The target is peptide deformylase from Elusimicrobium minutum: MAVRRIVKYGEDILRQKLKPVDFKTLEPQLDAILQDMHDTCMSFQGAGLSANQIGLTHRIAMIFIPEKTPKGEAQKFKRYVVINPVIVSKKGCVTDEEGCLSLPGLWVEIERAESIVVHCLNEKGLPVEIHAKGFLAKALQHEIDHLDGKIFIDHADPKLKPEIKKELKKLSKNWS

The starting binder is a nanobody (numbered sequentially, not by an antibody scheme): EVQLVESGGGLVQAGGSLRLSCVASGITSLSIVVAWYRQPPGNERDWVATIIGDATWYADSVKGRFTVSRDNAKNTLYLQMNSLEPEDTATYYCWDHGYDIWGQGTLVTVSS

The two are predicted to dock like this:
């Protein structure tokens, strides 16, 4: 089965800044990598996943945006695959609650840019410019952070970080 | 120590051309992801061009006039600027995403 274990808070790979991939070298393996990421993210009902959250070191992230779906049909998503992404513009700020598959049970208020522009390659290795607002902008910033060895609690109010670590120690006793 | 140094700026007449260079030291190669930005006098820093491997992007204001390129053997990023206009007057900075470092900038002044 293509569902992989989700790497959890405290494991070293979540703190690695992943190196950009050479697309030509990656291409023969890409479909298998994307299938594992897709199946894993969907199995855990995640909105997004970065490759290092399943123990891989490629600078690849995947995001799922729910689409309006006719009554009685399975929920459909618009999928974004971003390879070697970089945020080149950030505008505005918004604070909203975030969670992560690698920190199950924790939700924290996080400040993000309201709109961003991302340059990346898509799954075909073609250049893409993504102008994102709303949930897509939040998800892209969250997932690109993972590729840089950062996690969402790094953005939390410093005064709350000791309490967050205490809560994580409690929560991690129940992670399977 | 990783450093980026821009050069090639100066005074040029409108319609002219300049080639900027950004030389990296303290590393074996520039990151796959590098970019040019510029800061017009009295304004905020604006994105100009991005290069990821062989893929390039340009701001609308420079598309067709500017070309970004790199020479990995020399650890150098280039910005070829043609058909310069007075509004291109700015300090130009290079940025390396992998090391998250900026150069000190090189001033370009375009006279009418």
């Amino acid at each position: 089965m293509a569902v992989r274990r989700i790497v959890k808070y405290g494991e070293d790979i979540l703190r690695q800044k992943l190196k950009p991939v050479d697309f030509k070298t990656l291409e023969p393996q890409l479909d298998a990598i994307l299938q594992d990421m897709h199946d894993t993210c969907m199995s855990f009902q995640g909105a997004g996943l970065s490759a290092n959250q399943i123990g891989l070191t490629h600078r690849i992230a995947m995001i799922f945006i729910p689409e309006k779906t006719p009554k009685g049909e399975a929920q459909k998503f618009k999928r974004y695959v971003v390879i070697n992404p970089v945020i080149v513009s950030k505008k505005g700020c918004v604070t909203d609650e975030e969670g992560c598959l690698s920190l199950p049970g924790l939700w924290v208020e996080i400040e993000r840019a309201e709109s961003i522009v991302v340059h990346c390659l898509n799954e075909k290795g073609l250049p893409v410019e993504i102008h994102a607002k709303g949930f897509l902008a939040k998800a892209l910033q969250h997932e690109i952070d993972h590729l840089d060895g950062k996690i969402f609690i790094d953005h939390a109010d410093p005064k709350l970080k000791p309490e967050i670590k205490k809560e994580l120690k409690k929560l991690s006793k129940n992670w399977s | 120590e990783v450093q980026l140094v821009e050069s090639g700026g100066g005074l040029v007449q409108a319609g002219g051309s300049l080639r900027l260079s950004c030389v990296a030291s303290g590393i074996t190669s520039l990151s796959i992801v590098v970019a040019w930005y510029r800061q017009p006098p009295g304004n905020e820093r604006d994105w100009v061009a991005t290069i990821i491997g062989d893929a390039t992007w340009y701001a609308d204001s420079v598309k067709g006039r500017f070309t970004v390129s790199r020479d990995n053997a020399k650890n150098t990023l280039y910005l070829q600027m043609n058909s310069l206009e007075p509004e291109d007057t700015a300090t130009y900075y290079c940025w390396d995403h992998g090391y998250d470092i900026w150069g000190q900038g090189t001033l370009v002044t375009v006279s009418s």

All structures and outcomes below are computed predictions, and none has been measured in the lab.

## Variant 1: W95F

The W95F edit classifies as strongly affinity-enhancing in the prediction. The starting design has no reliable docked position, and swapping this CDR3 tryptophan for the smaller phenylalanine gives it one.

Phe95 makes no consistent contact with the target, so direct contacts don't explain the gain. Perhaps the smaller ring lets the binder's loops settle into a better shape. This variant becomes the running best.

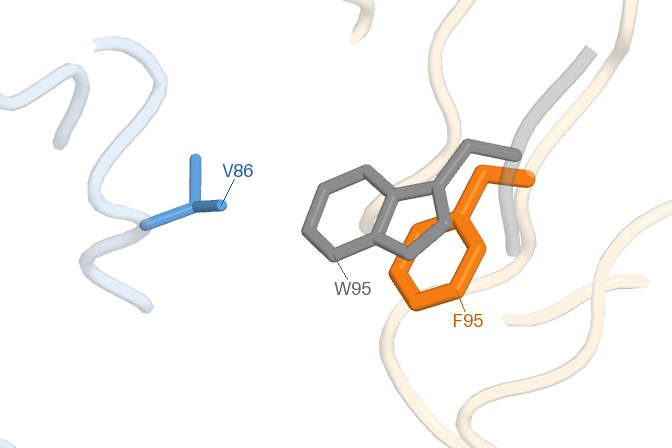
W95F near target Val86, with the old side chain in gray, the new one in orange and target residues in blue. Here and below, any dashes link polar atoms that lie close in one sampled model; the text goes by what most predictions agree on, which may be fewer bonds.

## Variant 2: T50Y and D100G

Honestly, the T50Y/D100G mutant looks like a big step backward for predicted binding. In the running best, CDR2's Thr50 rests against target His119 and hydrogen-bonds to it, while CDR3's Asp100 forms a salt bridge with target Lys17. The variant no longer docks convincingly.

Tyrosine may be too long to reproduce threonine's close polar contact, and glycine has no charge to offer the lysine. Either could be responsible, and both edits are dropped.

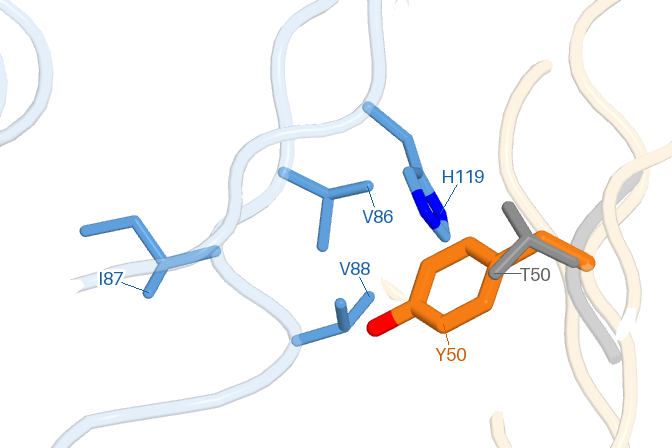
T50Y, with the variant laid onto the earlier design's pose, beside target Val86, Ile87, Val88 and His119.

## Variant 3: H97N and G98S

The H97N/G98S variant is predicted to show stronger binding than the running best. Both edits are in CDR3. His97 has a backbone hydrogen bond to target Lys17 and leans on target Val86, whereas Asn97 keeps only the hydrogen bond. Gly98 grazes target Lys17 and Pro20, and Ser98 adds an equally faint touch on Lys19. The binder's Asp100 also stops resting against Lys17.

These contacts don't account for an improvement. Serine may steady the loop, being less flexible than glycine, but neither edit can be credited alone. Both are carried forward.

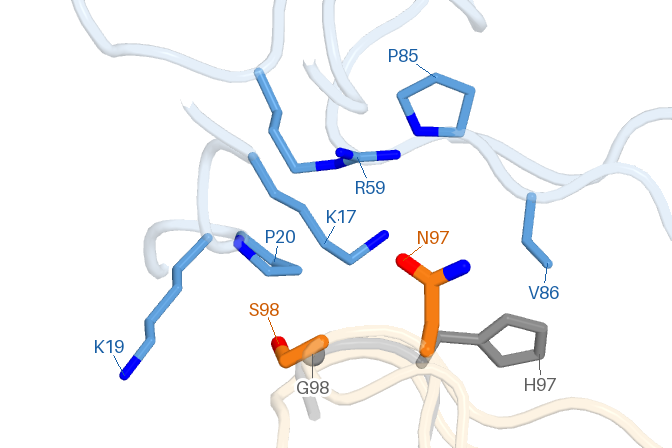
H97N and G98S with target Lys17, Lys19, Pro20, Arg59, Pro85 and Val86.

## Variant 4: W57F

Per the prediction, W57F appears to compromise binding. Trp57 in CDR2 lies across target His119, Cys120, Pro127 and Val128, and hydrogen-bonds to the backbone of Val128. Phe57 keeps much of that footprint and picks up target Glu129, but loses Cys120 and the hydrogen bond.

Phenylalanine has a smaller face and lacks the indole NH, so it probably does only part of tryptophan's job on these target strands. Trp57 stays.

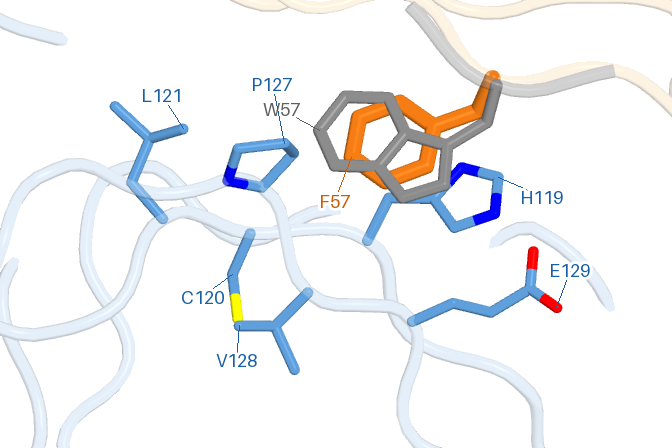
W57F against target His119, Cys120, Leu121, Pro127, Val128 and Glu129.

## Variant 5: W57Y and Y99T

With W57Y and Y99T, the modelled binder may well bind the target far less avidly. No trustworthy complex emerges, so there are no new contacts to compare.

Tyrosine can donate a hydrogen bond, but its hydroxyl sits in a different place from tryptophan's NH and may not reach the target's Val128 backbone. Tyr99 in CDR3 only brushes target Lys17 and Lys19, though it could matter for loop shape. The blame can't be divided, and neither edit is kept.

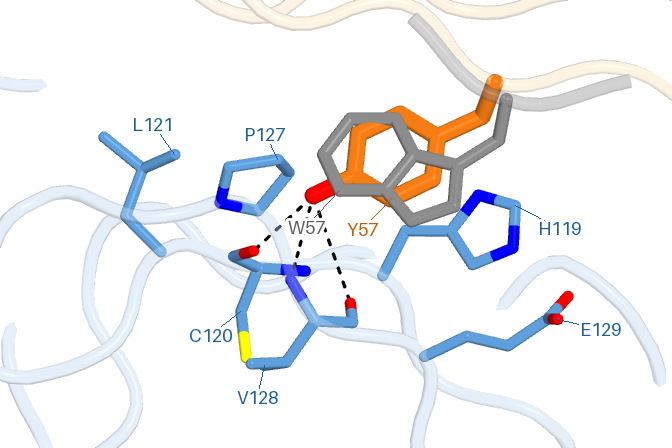
W57Y beside target His119, Cys120, Leu121, Pro127, Val128 and Glu129.

## Variant 6: T50I

The likely effect of T50I, as computed, is that binding gets much weaker. Ile50 gives up both the hydrogen bond and the packing that Thr50 has with target His119, and touches target Val88 instead. The binder's Val33 loses target Val86, and its Trp57 loses its packing with target Val128. New contacts from binder Ser98 to target Lys19 and from binder Asp100 to target Lys17 don't compensate.

Isoleucine is branched like threonine but larger and without a hydroxyl, which suggests that this spot needs a small polar group. Thr50 stays.

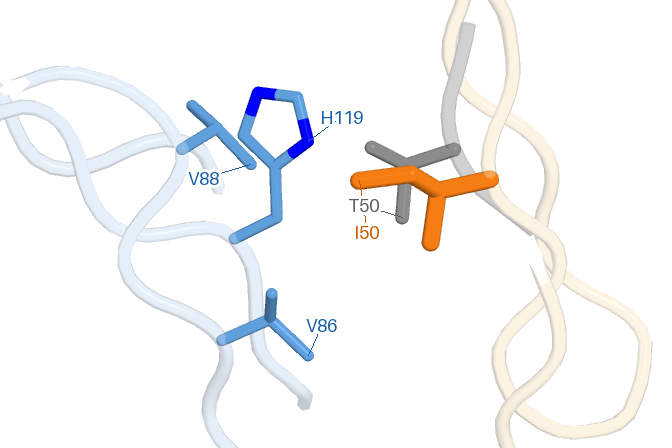
T50I with target Val86, Val88 and His119.

## Variant 7: I32S and I52H

The I32S/I52H pair classifies as strongly affinity-reducing in the prediction. Ile32 in CDR1 sits against the target loop of Pro20, Val21 and Asp22, and Ile52 in CDR2 sits against target His119 and Leu121. With both replaced, the binder finds no dependable placement.

Serine offers far less nonpolar surface, and histidine puts a polar ring beside a target leucine. Either change could plausibly loosen the fit, and the running best is unchanged.

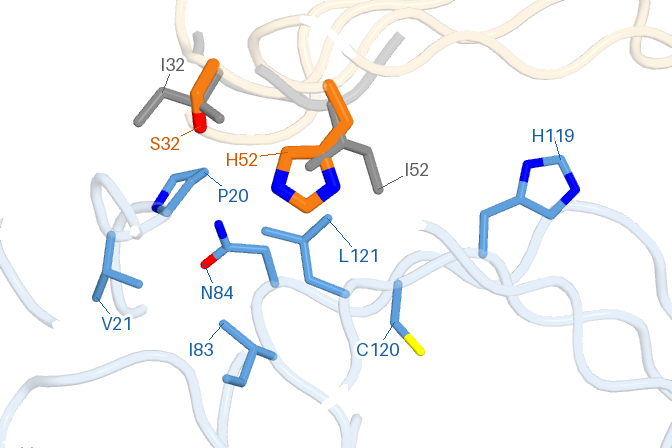
I52H and I32S with target Pro20, Val21, Ile83, Asn84, His119, Cys120 and Leu121.

## Variant 8: A55I and S98E

Honestly, the A55I/S98E mutant looks like a major setback for predicted affinity. Ala55 in CDR2 touches target Pro127, and Ser98 skims target Lys17, Lys19 and Pro20. After the edits, the docking is too uncertain to read.

A glutamate near two lysines sounds attractive, but exposed salt bridges often gain little. Isoleucine may also crowd a spot where a methyl group already reaches the proline. Neither idea is tested separately, and both edits are discarded.

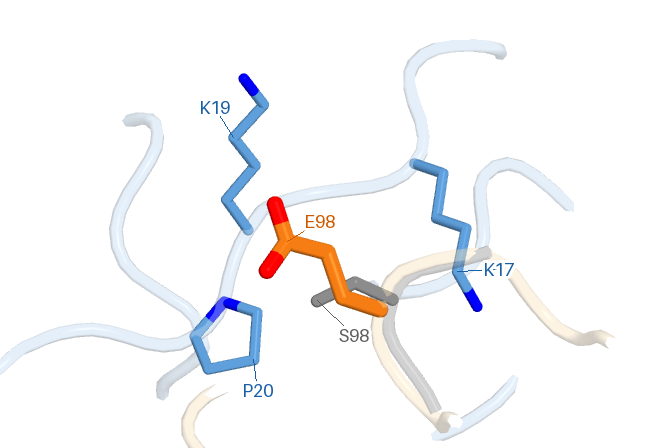
S98E near target Lys17, Lys19 and Pro20.

## Variant 9: W57M

The W57M variant is expected to show much weaker binding than the running best. Trp57's broad contact with target His119, Cys120, Pro127 and Val128 gives way to a complex with no settled arrangement.

Methionine is hydrophobic, but it is narrow and flexible and its side chain can't donate a hydrogen bond. Since phenylalanine at least keeps the binder docked, a flat ring seems to matter here, although tyrosine's ring is not enough when paired with Y99T. Trp57 is retained.

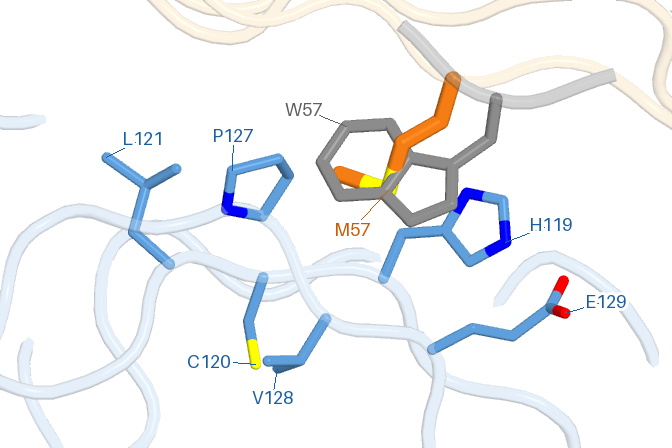
W57M beside target His119, Cys120, Leu121, Pro127, Val128 and Glu129.

## Variant 10: T50M

Going by the prediction, T50M appears to compromise binding severely. Met50 reaches target Val86 and Val88 but abandons His119, and the binder's Val33 again loses target Val86. Binder Asp54 gains a salt bridge to target Lys24, and binder Asp100 comes to rest on target Lys17, without rescuing the variant.

As with isoleucine, extra contacts elsewhere seem a poor trade for the His119 hydrogen bond. Every replacement tried here is also bigger than threonine, so size may contribute. Thr50 stays.

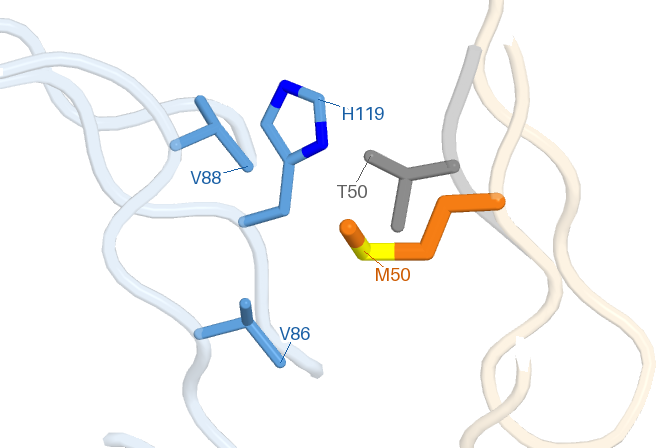
T50M with target Val86, Val88 and His119.

## Variant 11: W57T

With W57T, the binder may well hold the target much less tightly in the model. It has no credible docked position once the tryptophan is gone.

Threonine has a hydroxyl, but is probably too short to span target His119 and Pro127 or to reach the Val128 backbone. Hydrogen-bonding ability without a large ring appears insufficient, and the edit is dropped.

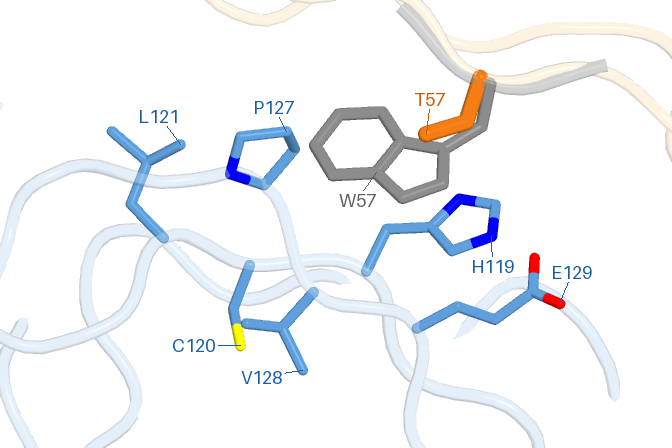
W57T, with the variant laid onto the earlier design's pose, beside target His119, Cys120, Leu121, Pro127, Val128 and Glu129.

## Variant 12: N97L

The likely effect of N97L is that predicted binding gets much stronger. Leu97 keeps Asn97's backbone hydrogen bond to target Lys17 and adds side-chain contact with target Arg59 and Val86. Over in CDR2, the binder's Trp57 gains target Glu129.

The backbone bond persists with histidine, asparagine and leucine, leaving the side chain free to vary. Histidine also reaches Val86, but leucine probably suits the valine and the nonpolar stretch of the arginine better than either polar residue. This variant becomes the running best.

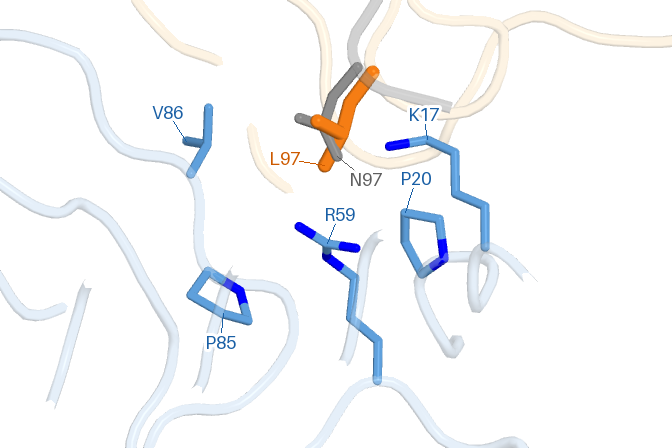
N97L with target Lys17, Pro20, Arg59, Pro85 and Val86.

## Variant 13: V33E

The V33E edit classifies as sharply affinity-reducing by calculation. Val33 in CDR1 nestles against target Pro20 and Val86, and with glutamate there the binder has no well-defined placement.

Both partners are nonpolar, so the longer, charged side chain probably has to shed water with little in return. Val33 stays.

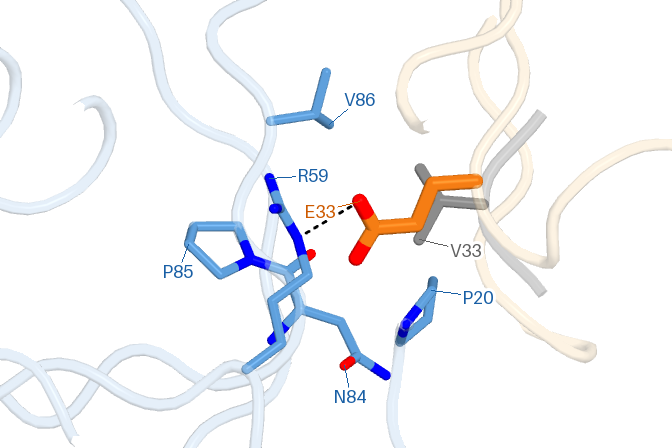
V33E near target Pro20, Arg59, Asn84, Pro85 and Val86.

## Variant 14: V33I

Honestly, the V33I mutant looks like a long step backward in modelled binding. Ile33 keeps valine's contacts with target Pro20 and Val86 and adds Asn84, but the binder's Ile52 loses target Leu121.

That is a large penalty for one extra carbon, and the contacts only partly explain it. The space may already be full, so that a larger residue nudges CDR2 away from the target. The edit is not kept.

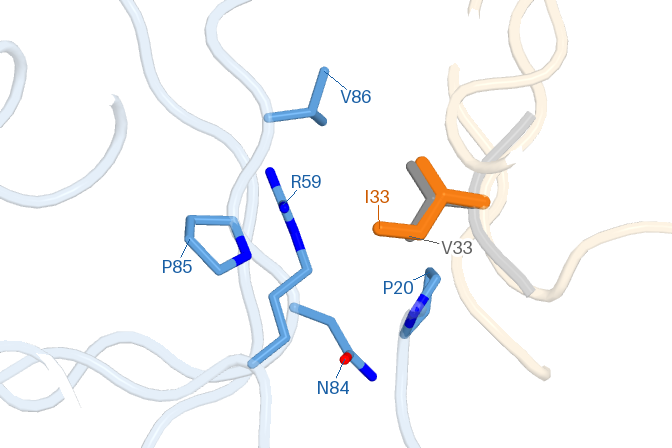
V33I near target Pro20, Arg59, Asn84, Pro85 and Val86.

## Variant 15: I52V and W57F

The I52V/W57F variant is predicted to show far weaker binding than the running best. Ile52 touches target His119, Cys120 and Leu121, while the shorter Val52 reaches only Leu121. Phe57 retains target His119, Pro127, Val128 and Glu129, but loses Cys120.

Neither edited residue now covers Cys120. W57F alone lowers predicted binding in an earlier background, and trimming Ile52 may add to that, though its share isn't isolated. Both edits are dropped.

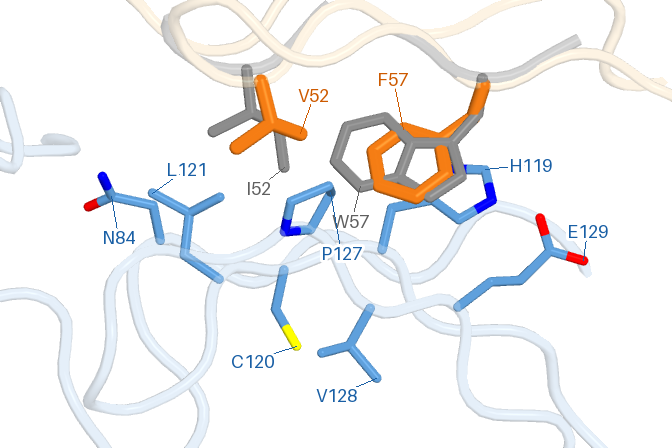
W57F and I52V with target Asn84, His119, Cys120, Leu121, Pro127, Val128 and Glu129.

## What the predictions favor

The overall best is variant 12, which differs from the start by W95F, H97L and G98S. It has a confidently modelled interface and is predicted to bind far better than the starting design.

Its sequence is: EVQLVESGGGLVQAGGSLRLSCVASGITSLSIVVAWYRQPPGNERDWVATIIGDATWYADSVKGRFTVSRDNAKNTLYLQMNSLEPEDTATYYCFDLSYDIWGQGTLVTVSS

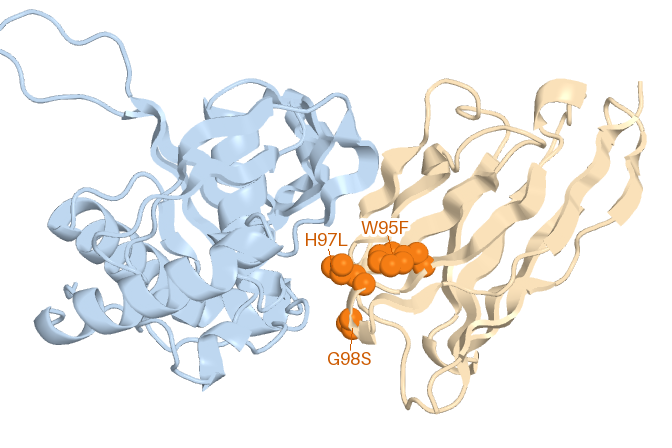
The whole final complex, with the target in pale blue, the binder in pale orange and side chains that differ from the start as orange spheres.

On the target strands around His119 and Pro127, the predictions favor a broad aromatic face at binder position 57, with tryptophan ahead of everything else tried. They also favor a small hydrogen-bonding threonine at 50 for target His119. Binder Ile52 and Ala55 complete this patch, although they are only changed in paired edits, and framework Trp47, never edited, rests on target Val88 and His119.

Around target Pro20 and Val86, they favor well-fitted aliphatic residues: valine at binder position 33, and leucine at 97, which also reaches target Arg59 while its backbone bonds to Lys17. Binder Ile32 covers the target's Pro20 loop, and binder Asp100 lies against target Lys17. Phenylalanine is preferred to tryptophan at 95 despite having no steady contact.

Avoid shrinking Trp57, putting larger hydrophobic residues in place of Thr50, or adding charge or bulk at 33. New contacts elsewhere do not make up for predicted losses at these positions.